Designing a minibinder against a bacterial blue copper protein

The surface covered by the binder is built mostly from loops, with a few strand residues at its edges. Much of it is greasy, with prolines, methionines and a phenylalanine, but polar threonines, a histidine and an acidic glutamate are scattered through it. It belongs to a bacterial blue (type 1) copper domain-containing protein, a family known for carrying electrons with a bound copper ion. No laboratory measurements were used here: the structures and the binding effects are all computational predictions.

Target sequence: MRKFGRMGWVFPGLLLAAPLAAQGSGPAAELEPATIEVRMVDKGPTRFVFEPADIQVRPGDRVVWVQAGVMPHNVEFTEGPPEFAIAGVPASPFLTMKGQRWELVIDERFEAGRYAYICTPHVAMGMRGTIEVLDGSK
Starting binder sequence: QYSEEEYEAELKLANEMGRATAKAMLEKIRASGGKMTERQREQLEMMLEMYEGTDDIRAEFEALQ

Predicted starting complex, target first:
């Protein structure tokens, strides 16, 4: 039995739901958390990326990393604001199969500021990303 | 867009880069007294499975366990 199985060409009708609710910008509407998707993409044997690599989020938002390739990928935070305790931040498991996901809610562990993360095995190949957590008072 | 020769050279480079990353991870563990967290163990195991030419690094990894 092959470890990664046979890759079949399957083209089911894919429902691309645009997450765009074009509505409402009133204060109450901003209470709904957004979900931001980051794809983990194999560009070549020495080139792997997060797409988008740099995102902005607000407290309460959800970030979802999606394995879009076949090489193992993870998410490990390496930098944050001065009070950020890297040891207390979850690291993802390795996502080894296309379509696997890992989610992180930007909760109280994440004060406003800039955070950096890597894919641990691919950091030398440029696989880095950033999250800017916006100040809720702005 | 790769020729076969370019792809093979790129794979060789990928193994060299993966090896360098695994060595750097080992050095960080040694600099902190040789205690390996479970996260570090899982990451090194994955690196050693992904890349070739790392038998010496695997021996060092196993000696720390």
């Amino acid at each position: 039995m092959r470890k990664f199985g046979r890759m079949g060409w399957v083209f089911p009708g894919l429902l691309l739901a645009a997450p765009l609710a074009a509505q409402g910008s009133g204060p109450a509407a901003e209470l709904e958390p957004a979900t931001i998707e980051v794809r983990m993409v194999d560009k070549g044997p020495t080139r792997f990326v997060f797409e988008p690599a740099d995102i902005q989020v607000r407290p309460g938002d959800r970030v979802v990393w999606v394995q879009a390739g076949v090489m193992p990928h993870n998410v490990e935070f390496t930098e944050g604001p001065p009070e950020f305790a890297i040891a207390g931040v979850p690291a993802s498991p390795f996502l080894t199969m296309k379509g696997q996901r890992w989610e992180l809610v930007i909760d109280e562990r994440f004060e406003a500021g800039r955070y950096a993360y890597i894919c641990t095995p691919h950091v030398a190949m440029g696989m880095r990303g950033t999250i800017e957590v916006l100040d809720g008072s702005k | 867009q790769y020729s076969e020769e370019e792809y093979e050279a790129e794979l060789k480079l990928a193994n060299e880069m993966g090896r360098a990353t695994a060595k750097a991870m080992l050095e960080k563990i040694r600099a902190s007294g040789g205690k390996m967290t479970e996260r570090q163990r899982e990451q090194l195991e994955m690196m050693l499975e992904m890349y070739e030419g790392t038998d010496d690094i695997r021996a060092e990894f196993e000696a720390l366990q």

The binder has 65 residues, and two of its helices face the target. In the starting model, helix 1 laid Tyr7, Glu10 and Leu11 against the target's Pro45, while Met17 reached Thr46, Ala124 and Met125. Helix 2 placed Met46 and Met50 on the target's Pro72, and Gln43 hydrogen-bonded to Glu76. Just after helix 2, Tyr51 hydrogen-bonded to His122. Each step below changed the current lead, the best-scoring design so far, and a change was carried forward only if it scored higher.

1. Step 1 tested Tyr7Phe + Thr21Ser + Gln43His, all on the helices. The variant scored far below the starting design, which remained the current lead. Phe7 still rested on the target's Pro45, and Ser21 lost only a slight touch. His43 exchanged the hydrogen bond to Glu76 for one to Asn74 and left Thr120, though it stayed on Phe94. The lost bond to Glu76 may have contributed, but the three substitutions were not separated.

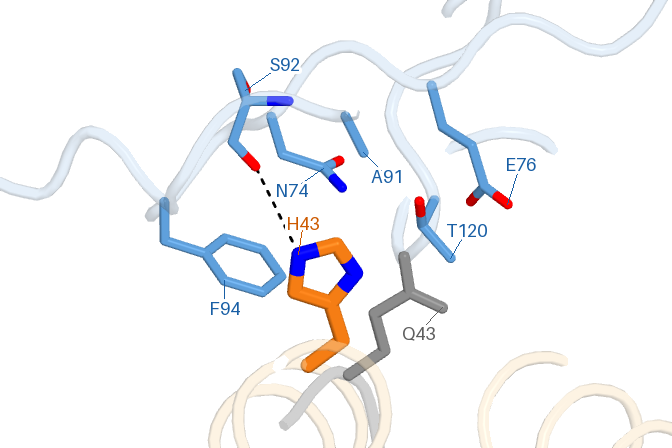
Close-up of Gln43His near the target's Asn74, Glu76, Ala91, Ser92, Phe94 and Thr120, with the old side chain gray, the new one orange and the target residues blue. In every panel, a dashed line is a polar contact in that particular model; the description keeps to bonds found in a majority of the models.

2. Step 2 tested Met50Ala alone, near the end of helix 2. Predicted affinity fell a long way, and the current lead was unchanged. Met50 had covered the target's Pro72, Pro121 and His122. With alanine the model settled on no reliable arrangement, so new contacts cannot be listed. Alanine is much smaller, and probably left that greasy patch poorly filled.

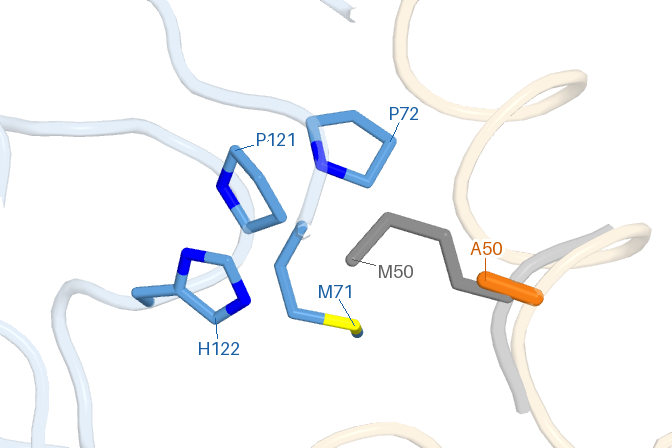
Close-up of Met50Ala, laid onto the earlier design's pose, near the target's Met71, Pro72, Pro121 and His122.

3. Step 3 combined Met17Leu + Gln43Glu, one on each helix. By the model the variant was less likely to bind, so the current lead stayed. Leu17 kept the target's Ala124 and Met125 but lost Thr46. Glu43 still touched Phe94 and Thr120, yet it now set a negative charge close to the target's Glu76, where Gln43 had made a hydrogen bond. Repulsion between like charges is a plausible cause, though Met17Leu was changed too.

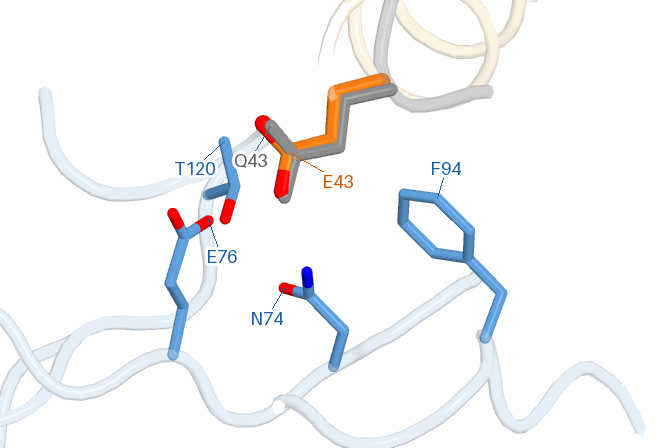
Close-up of Gln43Glu near the target's Asn74, Glu76, Phe94 and Thr120.

4. Step 4 tested Arg39Gln alone, at the start of helix 2. It was computed to be favorable, and the variant became the current lead. Arg39 had only rested against the target's Ala91. Gln39 kept that contact and added a hydrogen bond from its side chain to the backbone of Ala91, which probably accounts for the gain.

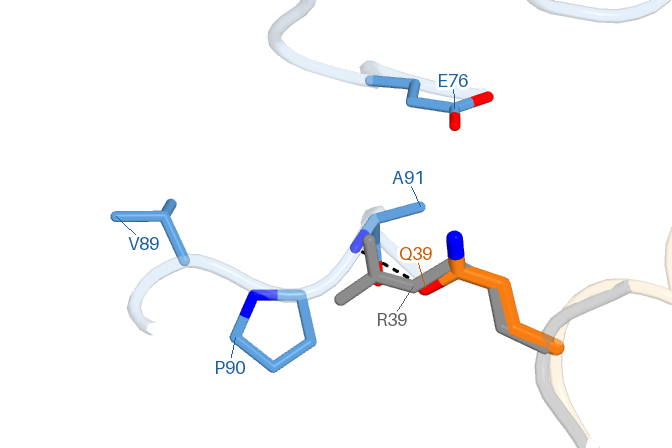
Close-up of Arg39Gln near the target's Glu76, Val89, Pro90 and Ala91.

5. Step 5 combined Gly18Ala + Glu42Asp + Met47Ile. The trio scored above the current lead and replaced it, so all three were carried forward. The contacts hardly moved: residue 18 still grazed the target's Met125, residue 42 still grazed Phe94, and residue 47 still lay on Pro121. They therefore do not explain the improvement, nor show which substitution mattered.

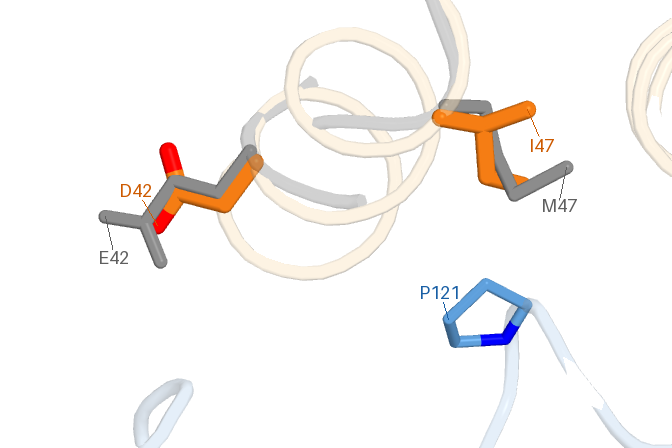
Close-up of Met47Ile and Glu42Asp, with the target's Pro121 drawn.

6. Step 6 combined Leu11Tyr + Met46Val, one on each helix. The pair was predicted to be strongly damaging, and the current lead stood. Leu11 had rested on the target's Pro45, and Met46 on Pro72 and Phe94. The model gave no dependable placement for the variant. Valine is shorter than methionine and may reach less of the Pro72 and Phe94 surface, but the bulkier Tyr11 could equally be to blame.

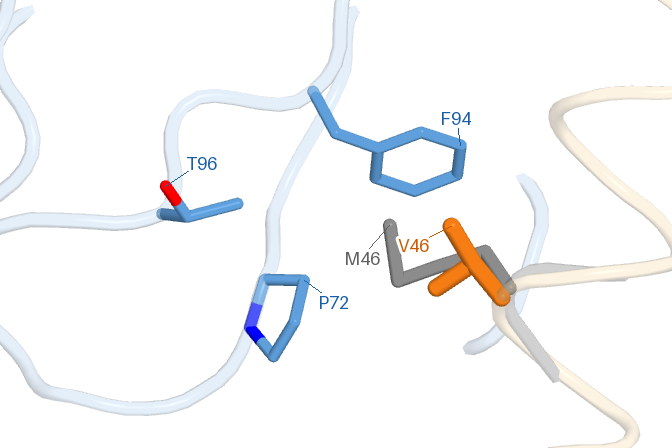
Close-up of Met46Val near the target's Pro72, Phe94 and Thr96.

7. Step 7 combined Tyr7Met + Asp42His. The variant scored far below the current lead, which was kept. Tyr7 had lain on the target's Pro45, whereas Asp42 only brushed Phe94. No trustworthy pose emerged for the pair. Losing the aromatic ring beside Pro45 is one possible reason, but the test does not separate the two positions.

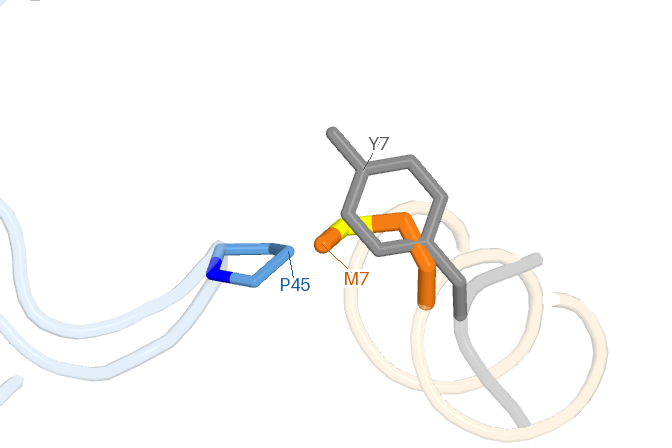
Close-up of Tyr7Met, laid onto the earlier design's pose, near the target's Pro45.

8. Step 8 tested Asp42Glu alone, restoring the starting residue at that position. It was predicted to be tolerated, scoring about level with the current lead, which was retained with Asp42. Either side chain just grazed the target's Phe94. Both are acidic and differ little in size, which fits the flat result. It also suggests that Glu42Asp added little to the gain in step 5.

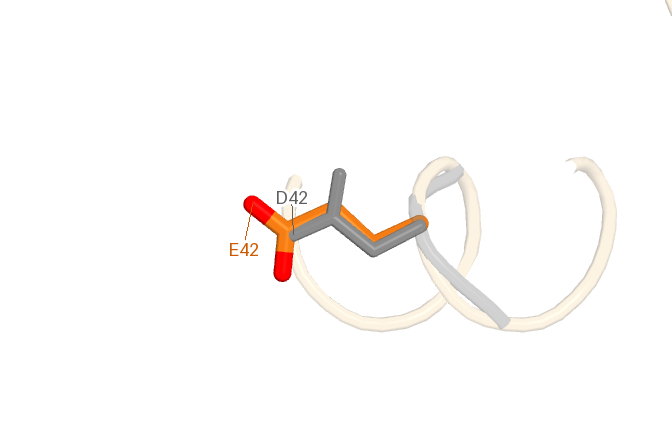
Close-up of Asp42Glu, with no target residue near enough to be drawn.

9. Step 9 combined Glu10Lys + Leu13Gln + Tyr51Phe. Predicted affinity dropped sharply, and the current lead remained. Glu10 had touched the target's Pro45 and Thr46 and hydrogen-bonded to Thr46, Leu13 had rested on Thr46, and Tyr51 had hydrogen-bonded to His122. The variant's pose was too uncertain to compare. Any of these losses could matter, and the step cannot rank them.

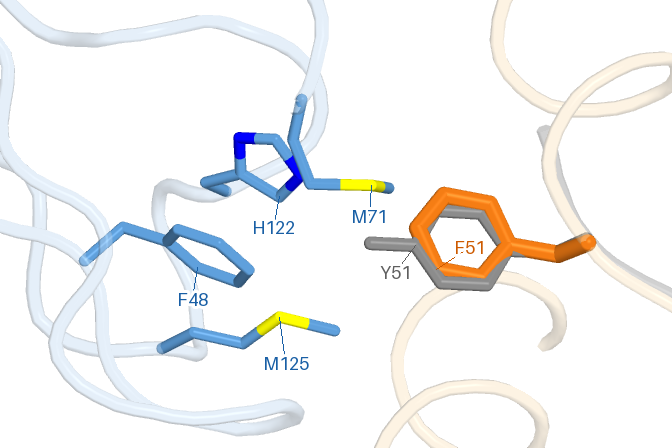
Close-up of Tyr51Phe, laid onto the earlier design's pose, near the target's Phe48, Met71, His122 and Met125.

10. Step 10 tested Met25Ile alone, toward the end of helix 1. It was computed to be highly unfavorable, so the current lead did not change. Met25 had rested on the target's Thr120; Ile25 held no lasting contact, and the whole binder shifted. Isoleucine is shorter and branched, so it may not reach as methionine does.

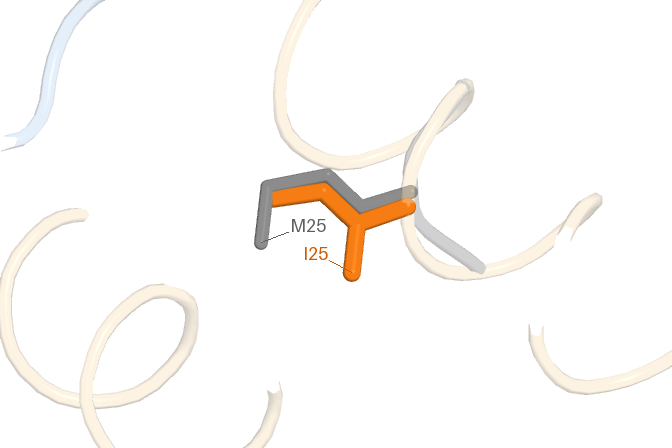
Close-up of Met25Ile, with the old binder laid onto the new pose and no target residue near enough to be drawn.

11. Step 11 combined Gln1Glu + Glu10Ile + Tyr51Gly. By the model this variant was far less likely to bind, and the current lead was kept. Gln1 had no lasting contact to lose. Ile10 cannot make the side-chain hydrogen bond that Glu10 made to the target's Thr46, and Gly51 has no side chain to replace Tyr51 at His122 and Met125. Either loss may have contributed, but the model found no dependable pose.

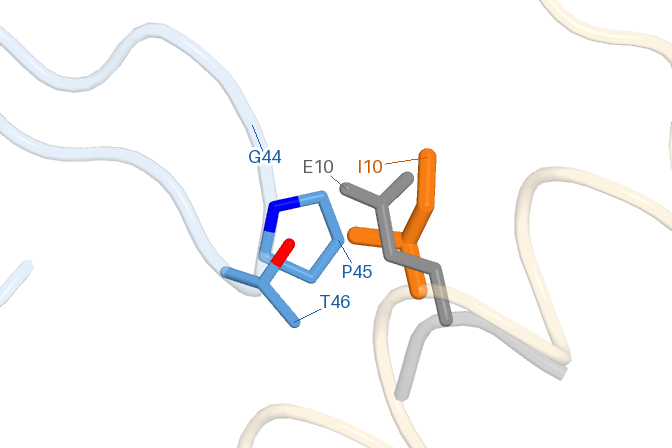
Close-up of Glu10Ile, laid onto the earlier design's pose, near the target's Gly44, Pro45 and Thr46.

12. Step 12 combined Gln1Arg + Tyr51Phe. The variant scored below the current lead, which stayed in place. Residue 1 touched nothing steadily before or after. Phe51 still rested on the target's Met125 but, without tyrosine's hydroxyl, lost the hydrogen bond to His122; Met50 also lost Met71. The missing hydroxyl is the likeliest reason, although Gln1Arg was not tested apart.

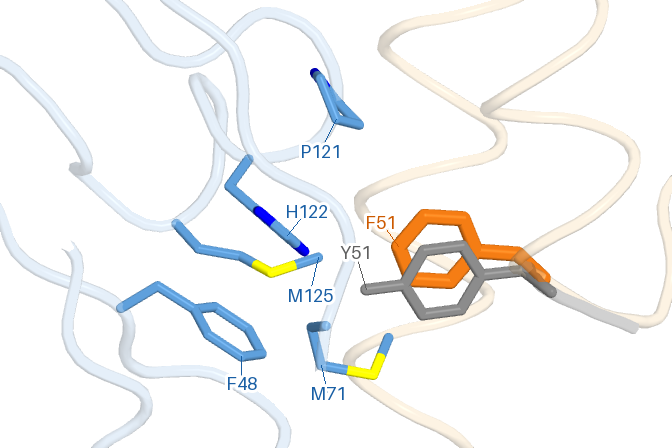
Close-up of Tyr51Phe near the target's Phe48, Met71, Pro121, His122 and Met125.

13. Step 13 combined Met17Leu + Gly53Leu. Predicted affinity rose, and both substitutions entered the new current lead. Leu17 covered the same target residues as Met17: Thr46, Ala124 and Met125. Leu53, in a loop, made no steady contact. Elsewhere Tyr51 gained packing on His122, while Glu10 lost its packing on Thr46 but not its hydrogen bond. These small shifts do not clearly explain the gain. They do show that Leu17 can sit in a better-scoring design, despite its part in step 3.

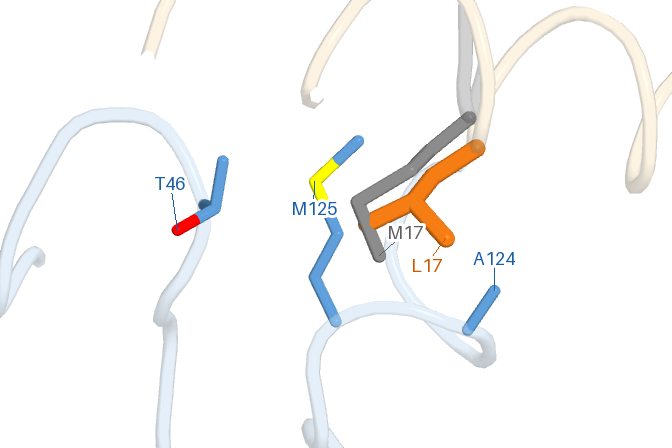
Close-up of Met17Leu near the target's Thr46, Ala124 and Met125.

14. Step 14 combined Ala18Thr + Tyr51Phe. It was predicted to be severely damaging, and the current lead held. Thr18 merely skimmed the target's Pro121 and Met125. Phe51 kept Met125 but lost both its packing on His122 and the hydrogen bond there. Glu10 also left Pro45, Leu13 left Thr46 and Leu17 left Met125. The lost hydroxyl may again have hurt, but Ala18Thr shares the result.

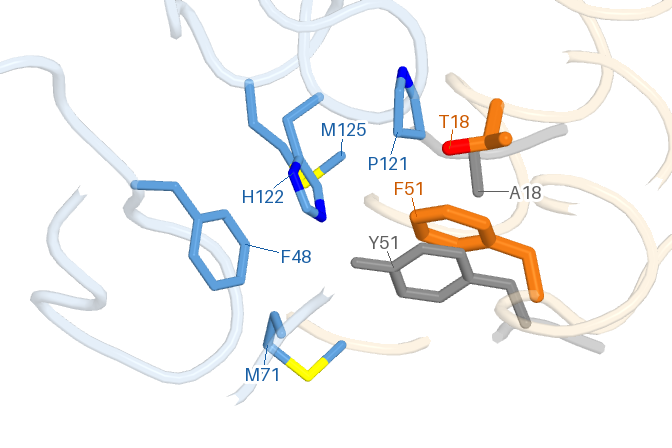
Close-up of Tyr51Phe and Ala18Thr near the target's Phe48, Met71, Pro121, His122 and Met125.

15. Step 15 tested Met46Phe alone, in helix 2. The variant scored far below the current lead, which was unchanged. Phe46 actually touched more of the target, adding Met71, Pro121 and His122 to Pro72 and Phe94. Meanwhile Met50 lost Pro72 and Pro121, and Tyr51 lost its packing on His122. The bulky ring probably crowded its neighbors out.

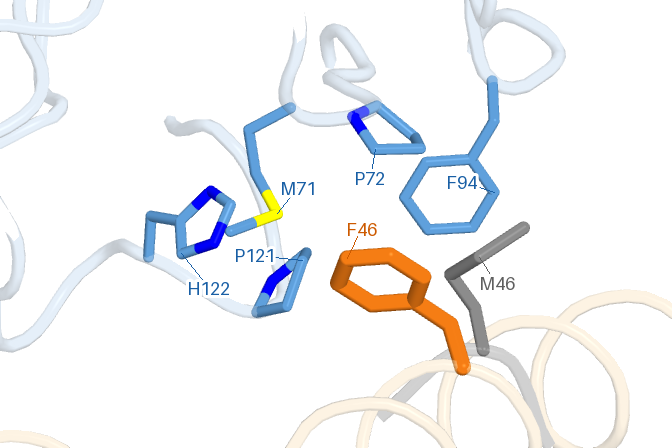
Close-up of Met46Phe near the target's Met71, Pro72, Phe94, Pro121 and His122.

16. Step 16 combined Glu10Met + Gln43Arg + Ile47Val. Together they were computed to be very unfavorable, leaving the current lead as it was. Glu10 had hydrogen-bonded to the target's Thr46, Gln43 to Glu76 and Thr120, and Ile47 had rested on Pro121. The model offered no convincing pose. Met10 cannot replace the glutamate's hydrogen bond, but the share of each substitution is unknown.

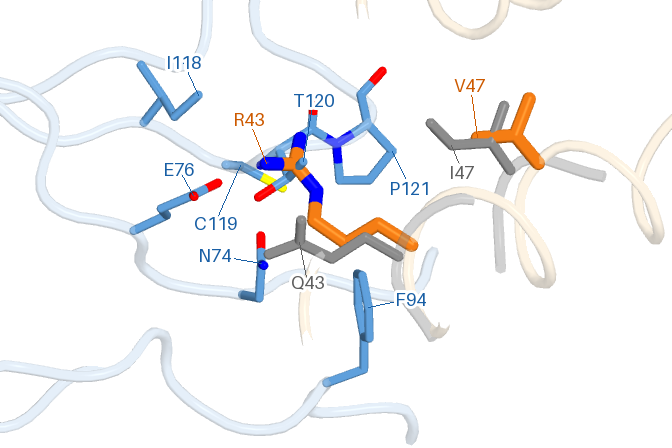
Close-up of Gln43Arg and Ile47Val, laid onto the earlier design's pose, near the target's Asn74, Glu76, Phe94, Ile118, Cys119, Thr120 and Pro121.

17. Step 17 combined Met46Pro + Tyr51Gln. Predicted affinity fell heavily, and the current lead was retained. Met46 had covered the target's Pro72 and Phe94, and Tyr51 had both packed on and hydrogen-bonded to His122. No reliable pose was found. Proline is poorly suited to the middle of a helix, which may have upset helix 2, though Tyr51Gln also removed an aromatic ring.

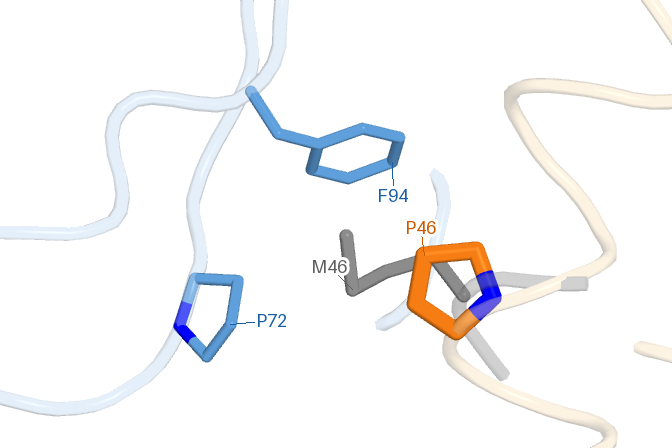
Close-up of Met46Pro, laid onto the earlier design's pose, near the target's Pro72 and Phe94.

18. Step 18 combined Ala18Tyr + Met50His + Tyr51Phe. By the model the variant was far less likely to bind, and the current lead stayed. Tyr18 gained packing on the target's Pro121, His122 and Met125, plus a hydrogen bond to His122. But His50 kept only Pro72, Phe51 moved to Met71 and Pro121, and Tyr2 left Pro45, while Glu10 gained packing on Thr46. The new contacts evidently did not make up for the losses, perhaps because histidine is more polar than the methionine it replaced.

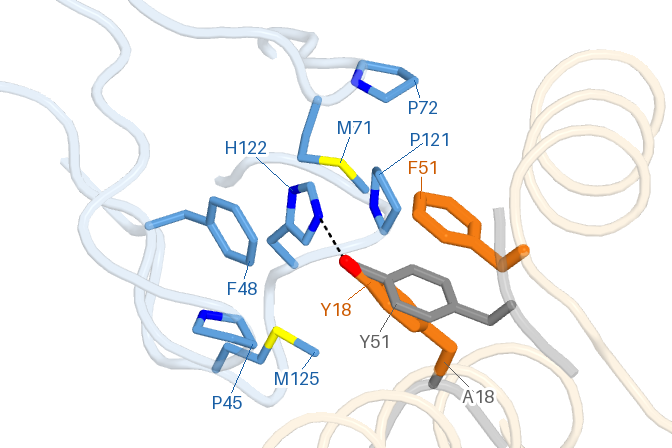
Close-up of Tyr51Phe and Ala18Tyr near the target's Pro45, Phe48, Met71, Pro72, Pro121, His122 and Met125.

19. Step 19 combined Tyr7Phe + Met46Val + Tyr51His. The trio scored far below the current lead, which was not replaced. The original residues had covered the target's Pro45, Pro72, Phe94, His122 and Met125. The model reached no firm pose, so the contacts cannot say which change did most harm. The shorter Val46 is one candidate.

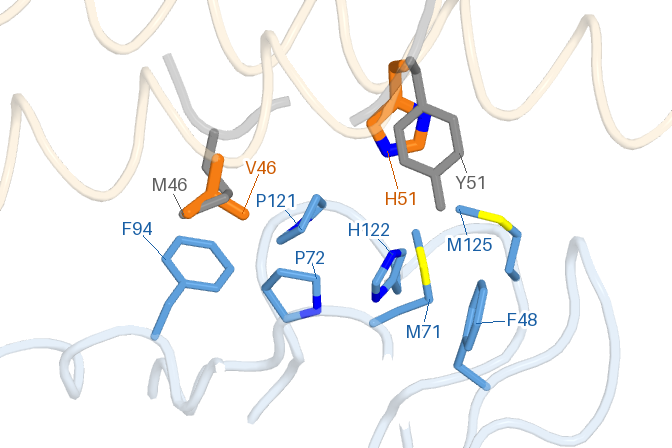
Close-up of Tyr51His and Met46Val near the target's Phe48, Met71, Pro72, Phe94, Pro121, His122 and Met125.

The best design overall was therefore the one from step 13, carrying Met17Leu, Gly18Ala, Arg39Gln, Glu42Asp, Met47Ile and Gly53Leu. It scored far above the starting design, with a confidently predicted interface.

Final binder sequence: QYSEEEYEAELKLANELARATAKAMLEKIRASGGKMTEQQRDQLEMILEMYELTDDIRAEFEALQ

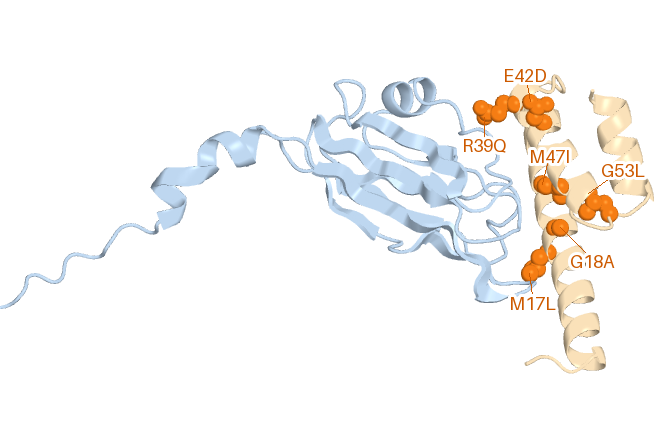
The whole final complex, with the target pale blue, the binder pale orange, and the side chains that differ from the start shown as orange spheres.

What does this target want from a binder? The predictions favor long, flexible, greasy side chains on its loop surface. Methionine at 50 suits Met71, Pro72, Pro121 and His122, and methionine at 46 suits Pro72 and Phe94; alanine at 50 and phenylalanine at 46 each failed alone in the model. Methionine at 25, by Thr120, also outscored isoleucine. At 17, either methionine or leucine can serve.

Polar contacts appear to matter around that greasy core. Glutamine at 39 is favored for its bond to the backbone of Ala91. Glutamine at 43 fits beside Glu76 and Thr120, and a negative charge there is best avoided. Tyrosine at 51 pairs packing with a hydrogen bond to His122, and every variant that replaced it scored lower. Glutamate at 10, bonded to Thr46, and tyrosine at 7, on Pro45, look worth keeping too. The evidence at 43, 51, 10 and 7 is softer, because those changes always came with others.

Some positions seem more forgiving: aspartate and glutamate were equivalent at 42, and isoleucine at 47 sat in a better-scoring design. Finally, more contact is not always better. The predictions advise against bulk that pushes neighboring side chains off the target, as phenylalanine at 46 appeared to do.